The target was the polyisoprenoid-binding protein YceI from Marivita.

Target sequence: MAVLSGLGFARALQKLCLGASLLAATVATATESGYVTLTLGNEQFELPLNAAHSDWTGSPGFAKVSILSRPTEVATWERFQSLRLAFDLLRTGATTPELSLLRRRDDAGFERWYGRSESGGLTVVITERSLNDTELTVSGSFTGTLGRSDNFGQTIDLSEPMPVSGRFEVTLLPIR

Starting minibinder sequence: RREQRREADRLWDEILETAFKIGIPPEEELKLNEIFNEEWESPEEYIKFQKKVLKILKKALEKKEKEEQ

Backbone model:
Amino acid sequence: MAVLSGLGFARALQKLCLGASLLAATVATATESGYVTLTLGNEQFELPLNAAHSDWTGSPGFAKVSILSRPTEVATWERFQSLRLAFDLLRTGATTPELSLLRRRDDAGFERWYGRSESGGLTVVITERSLNDTELTVSGSFTGTLGRSDNFGQTIDLSEPMPVSGRFEVTLLPIR
Amino acid sequence: RREQRREADRLWDEILETAFKIGIPPEEELKLNEIFNEEWESPEEYIKFQKKVLKILKKALEKKEKEEQ
Repeated sequence: MAVLSGLGFARALQKLCLGASLLAATVATATESGYVTLTLGNEQFELPLNAAHSDWTGSPGFAKVSILSRPTEVATWERFQSLRLAFDLLRTGATTPELSLLRRRDDAGFERWYGRSESGGLTVVITERSLNDTELTVSGSFTGTLGRSDNFGQTIDLSEPMPVSGRFEVTLLPIR
Repeated sequence: RREQRREADRLWDEILETAFKIGIPPEEELKLNEIFNEEWESPEEYIKFQKKVLKILKKALEKKEKEEQ
């Protein structure tokens, strides 16, 4: 490890972090909360909701839901870096689901994995839902198979499939 | 809105890839992640910040690669 090259980066990043922190400090605190559990093979992870980048839009009968979770612990971060579950929430349940996962390769690259109903059999089951003012509370589970994609899910390669499952319990705010 | 999320995801991937190539340890990557996890005034401001970070990281990577020559 080159300590000297790391020092130059650290100073540049400190300037960016200081500027971003000042901007973020003036933003109102979000009231979103929740968690996502993720099972990959025989490993299980519990992830906090990323409140700033999760939301819903529409109406109680026709909501579009986006749930982002990112690891906050180093051990989990070394396994994957991002998980997003999105679906349309109708009165009859969830439809049009999409799950994406970002993983690091050994060679300093990253792979995105995707699943949908038509690609990998992704299924989302809603177990609880309620709306209090603008706060949408929704709980459920998902199961499916992910495939790699080099084009953000336009084509999903299921030749080396990755089975996934999990649960979520979240309270979301509308898209700003 | 979905287009902005895709662009932000694309930039996020590239930021992480560049940081890894520089050799930034996971603890420092998580500190960077904390900044991106905060609420931003708009998607446009978030993407603008991502582009600034990526530019700085690419310069740092170039310096590292030259020092290894």

Every structure and binding outcome described here was predicted by computation, and none was measured.

The first variant carried Ile24Val, and predicted binding was essentially unchanged. In this binder loop, isoleucine had rested against target Phe9, and valine kept the contact despite being one carbon shorter. Either branched hydrophobic side chain seemed adequate beside the aromatic ring. The starting design remained the parent sequence.

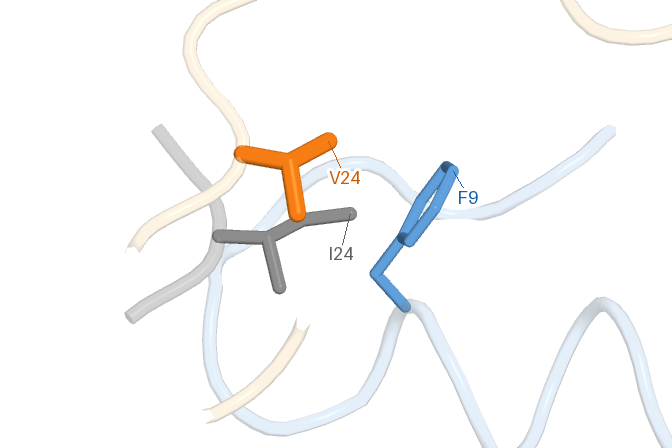
Binder mutation Ile24Val beside target Phe9, with the old side chain in gray, the new one in orange and target residues in blue. Throughout, dashed lines are the polar contacts of just the one model drawn; the text counts only contacts that most of the models share.

Arg2Lys and Glu41Pro, introduced together, outperformed the parent sequence in silico. Position 2, in the binder's first helix, made no consistent target contact with either side chain. Loop residue Glu41 had also lacked a partner, whereas Pro41 lay against Leu23 and Ala24 on a target helix. Proline's nonpolar ring plausibly suited that surface better than a carboxylate, although neither mutation was tested alone. Both were carried forward.

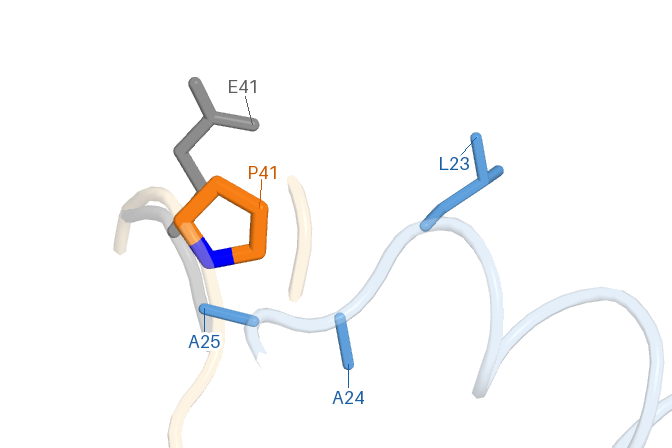
Binder mutation Glu41Pro with target Leu23, Ala24 and Ala25.

With Trp12Tyr, the modelled interaction got stronger. Tryptophan in the first helix had packed against target Arg70 and Trp77; tyrosine kept Arg70 and exchanged Trp77 for Leu102. The smaller aromatic ring may have fitted more comfortably against the target's strands, even though a few contacts elsewhere dropped away. Tyr12 became part of the parent sequence.

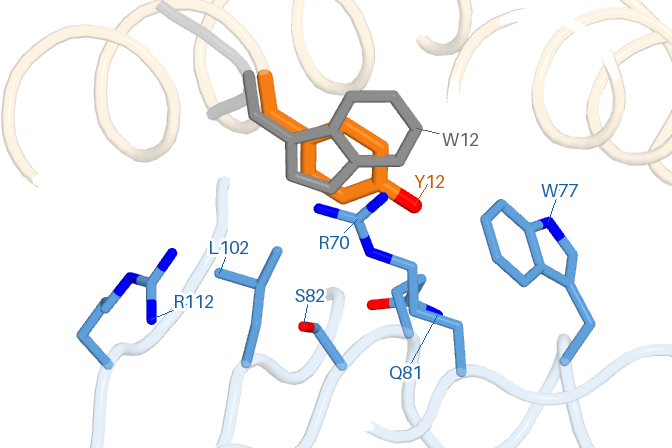
Binder mutation Trp12Tyr among target residues including Arg70, Trp77 and Leu102.

Lys52Leu, in the third helix, made no appreciable difference to predicted binding. Both side chains leaned on target Leu16. The hydrocarbon portion of lysine probably already supplied the nonpolar contact that leucine could offer, and the mutation was not kept.

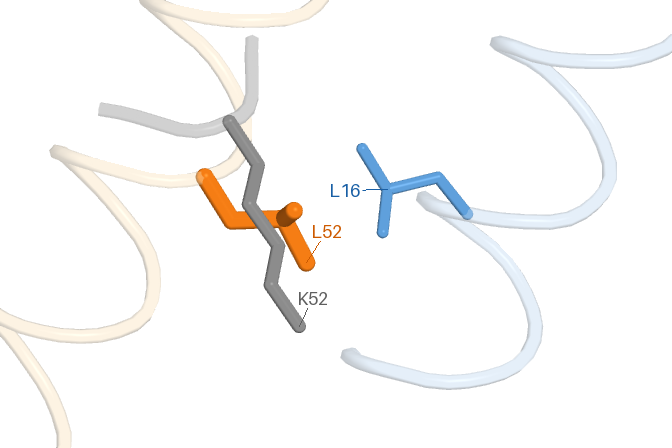
Binder mutation Lys52Leu next to target Leu16.

The variant combining Ile22Val and Pro26Ala performed on a par with the parent sequence in silico. Ile22, in the first helix, had only grazed target Leu4, and valine had no regular partner. In the second helix, Pro26 had brushed target Val74, Trp77 and Glu78, and alanine stayed marginally in touch with Val74 and Trp77. Little was apparently at stake in these light contacts, and the parent sequence was retained.

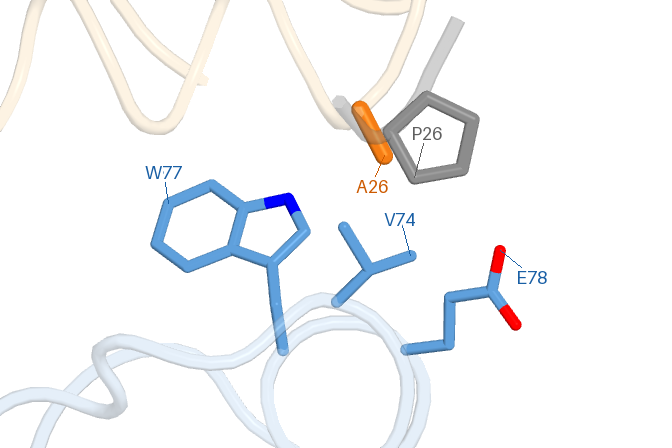
Binder mutation Pro26Ala near target Val74, Trp77 and Glu78.

The Glu14Leu variant was predicted to bind better. Glutamate at this first-helix position had made no lasting contact, but leucine reached target Phe152, giving the aromatic ring a hydrophobic partner. Nearby, binder Glu17 gained a salt bridge to target Arg112, so the benefit may have extended beyond the new side chain. Leu14 was carried forward.

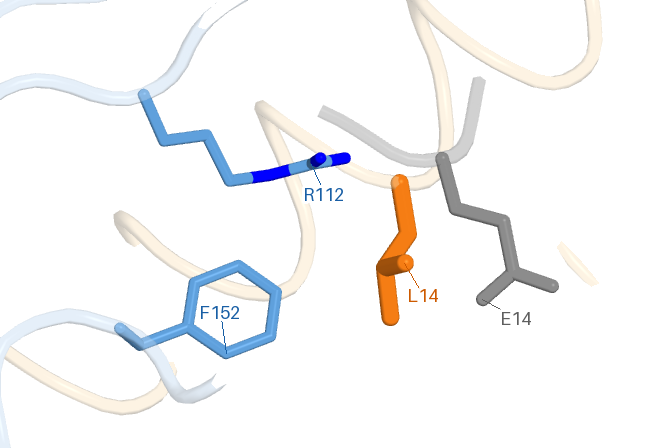
Binder mutation Glu14Leu with target Arg112 and Phe152.

When Arg6Pro was paired with Phe36His, predicted binding was far weaker. Binder Arg6 had formed a salt bridge with target Glu98, while also lying near the like charge of target Arg116; proline engaged neither. In the second helix, His36 preserved the backbone hydrogen bond that Phe36 had made to target His53. Proline was the likelier cause, since it removed a charge pair and put a residue with no amide hydrogen into the first helix, but the two effects were not separated. Both mutations were discarded.

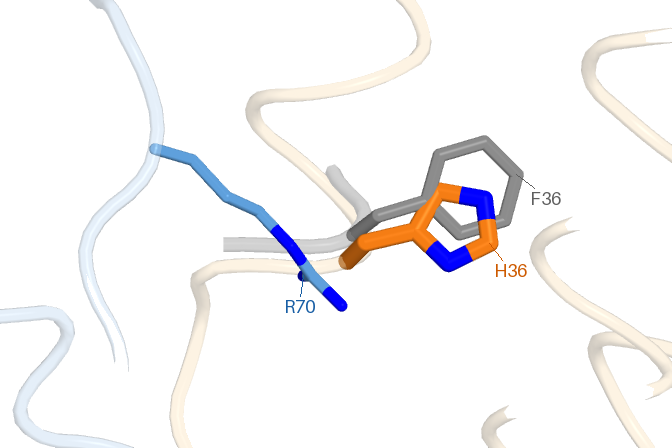
Binder mutation Phe36His shown with target Arg70.

Tyr12Ser underperformed the parent sequence in silico by a wide margin. The tyrosine ring had lain against target Arg70, and serine replaced that packing with a hydrogen bond to the same residue. Binder Leu14 also lost its contact with target Phe152. Together with the tryptophan comparison, this suggested that position 12 needed a ring of suitable size, for which a small hydroxyl side chain was no substitute. Tyr12 stayed.

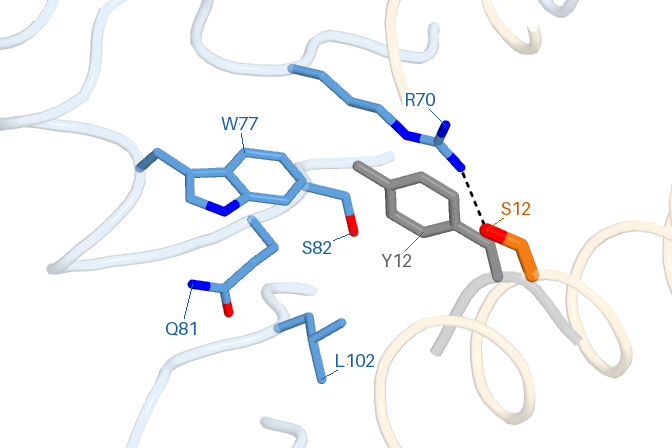
Binder mutation Tyr12Ser with target Arg70, Trp77, Gln81, Ser82 and Leu102.

Asn37Val made the modelled interaction much weaker. From the second helix, asparagine had hydrogen-bonded to target Asn50 and Arg70, whereas valine merely skimmed target Asn50 and Ala52. Valine is similar in size, but its side chain can neither donate nor accept a hydrogen bond, which probably left this polar site poorly satisfied. The more distant salt bridge between binder Glu17 and target Arg112 disappeared too. The parent sequence kept Asn37.

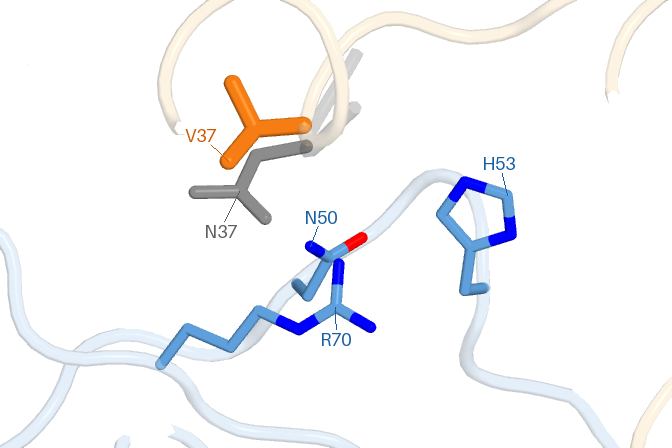
Binder mutation Asn37Val beside target Asn50, His53 and Arg70.

A variant with Asp9Trp and Glu29Gly was predicted to bind worse. In the first helix, Trp9 still packed against target Arg84 and added a backbone hydrogen bond, but gave up the aspartate's salt bridge to it. In the second helix, Glu29 had formed a salt bridge with target Arg104 and both packed against and hydrogen-bonded to target Trp77; glycine retained only a faint touch on Trp77. Removing acidic partners from the target's arginines was a plausible explanation, and glycine may also have loosened the helix. The loss could not be assigned to either mutation, and neither was kept.

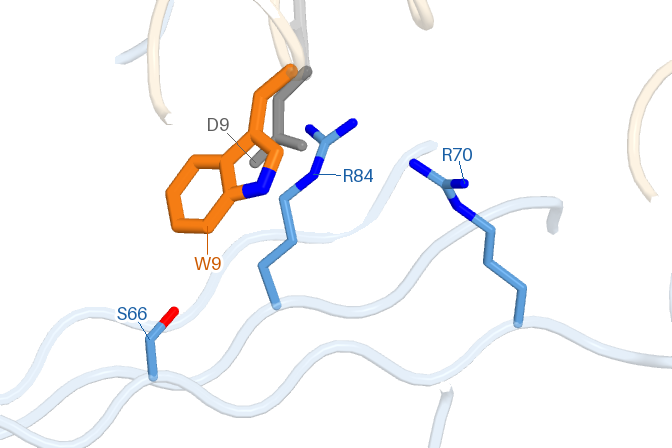
Binder mutation Asp9Trp with target Ser66, Arg70 and Arg84.

Predicted binding was stronger with Ile24Leu. Isoleucine had sat against target Phe9, yet leucine made no persistent target contact in this variant. Elsewhere, binder Asn37 gained packing and a backbone hydrogen bond with target Asn50. The local contacts did not explain the improvement, though leucine, which branches farther from the backbone than isoleucine or valine, might have let the loop settle differently. Leu24 joined the parent sequence.

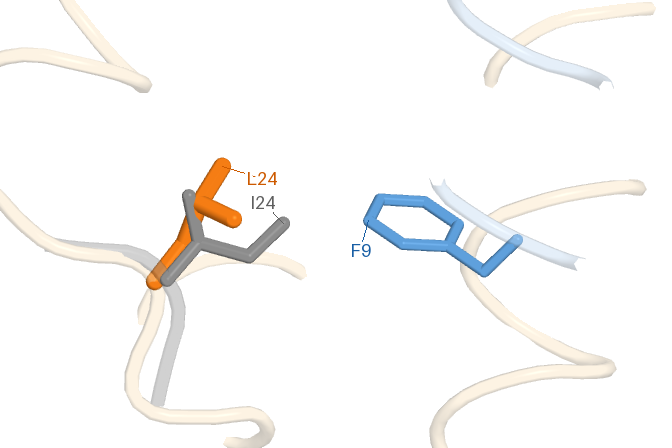
Binder mutation Ile24Leu near target Phe9.

The Trp40Phe variant underperformed in silico. Tryptophan in this binder loop had covered target Ala20 and Leu23, and phenylalanine held on to neither. The smaller ring probably could not span the distance to that nonpolar helix face, so being aromatic seemed insufficient here. Trp40 was retained.

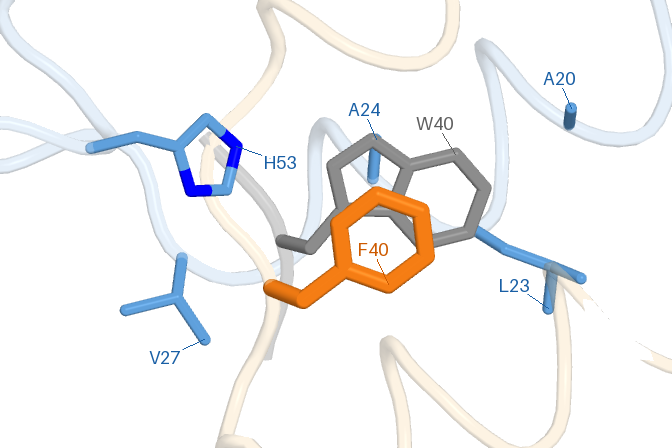
Binder mutation Trp40Phe with target Ala20, Leu23, Ala24, Val27 and His53.

Lys63Ile left the modelled interaction about as strong as before. Lysine in the third helix had no stable partner on the target, and isoleucine made only glancing contact with target Ser5. Added hydrophobicity at the edge of the interface appeared to offer little, and the mutation was dropped.

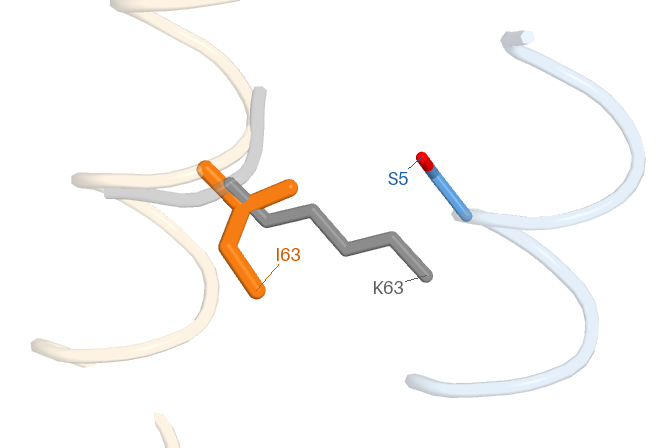
Binder mutation Lys63Ile near target Ser5.

With Arg10Gln and Leu30Ala, the binder was predicted to bind about as well as the parent sequence. Glutamine in the first helix maintained arginine's packing against target Phe152. In the second helix, alanine gave up leucine's contacts with target Thr72, Glu73, Val74 and Trp77. The contacts did not reveal why this was tolerated: the leucine may have contributed little, or the mutations may have offset each other. Neither was adopted.

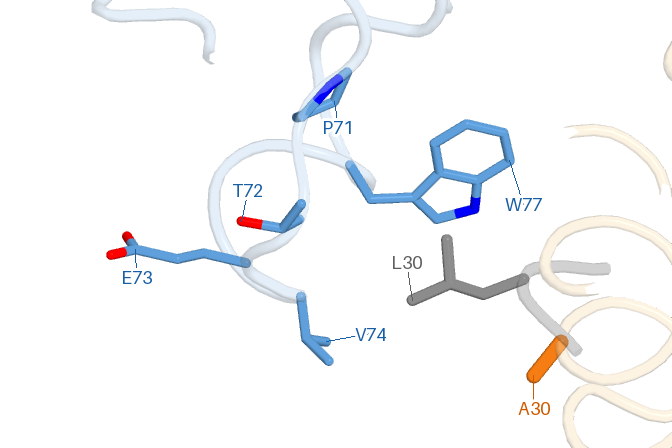
Binder mutation Leu30Ala with target Pro71, Thr72, Glu73, Val74 and Trp77.

Combining Ile22Val with Pro26Lys strengthened the modelled interaction. Ile22 had no consistent contact in this parent sequence, while Val22 settled against target Phe9. Pro26 had packed against target Glu78, and lysine turned that contact into a salt bridge. Ile22Val had brought no gain alongside Pro26Ala, which pointed toward the new charge pair, but the parent sequence had changed since then and valine could also have contributed. Both mutations were kept.

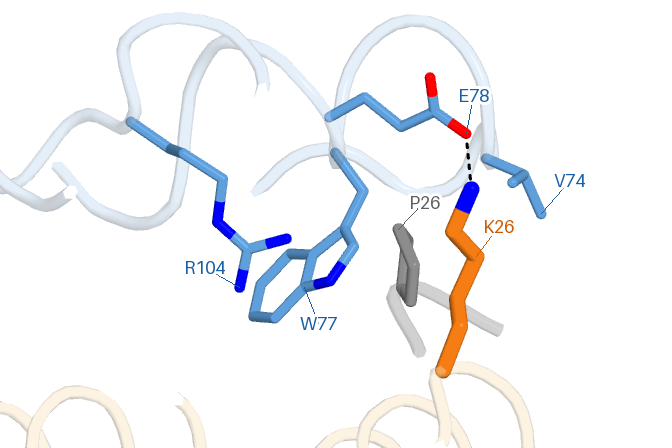
Binder mutation Pro26Lys with target Val74, Trp77, Glu78 and Arg104.

That variant was the best overall. It carried Arg2Lys, Trp12Tyr, Glu14Leu, Ile22Val, Ile24Leu, Pro26Lys and Glu41Pro, and was predicted to bind far better than the starting design. Its interface was modelled with confidence, and binder Leu24 now touched target Phe9 and Leu13.

Final minibinder sequence: RKEQRREADRLYDLILETAFKVGLPKEEELKLNEIFNEEWPSPEEYIKFQKKVLKILKKALEKKEKEEQ

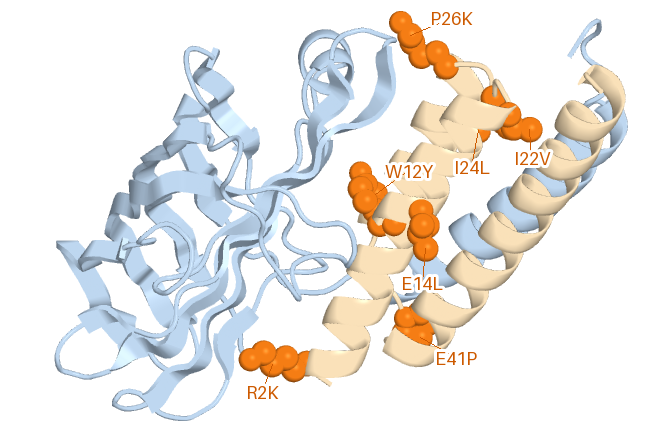
The whole final complex, with the target in pale blue, the binder in pale orange and side chains that differ from the start as orange spheres.

The predictions favored a binder that met the target's charged and polar residues with complementary side chains. Binder Asp9, Asp13, Glu17 and Glu29 faced target Arg84, Arg112 and Arg104, while binder Arg5, Arg6 and Lys26 paired with target Asp55, Glu98 and Glu78, although no salt bridge was tested in isolation. Single mutations gave clearer support for tyrosine at binder position 12 against target Arg70, and for a hydrogen-bonding asparagine at position 37 beside target Asn50 and Arg70.

On nonpolar surfaces, the predictions favored leucine at binder position 14 against target Phe152 and a large tryptophan ring at position 40 over target Ala20 and Leu23, with binder Pro41 alongside. Leucine was also preferred at loop position 24, whereas extra hydrophobicity at positions 52 and 63 brought no predicted gain. The changes to avoid were a very small side chain at position 12, a smaller ring at 40, a nonpolar residue at 37 and, on the less direct evidence of paired mutations, replacing salt-bridging residues, particularly with proline or glycine within a helix.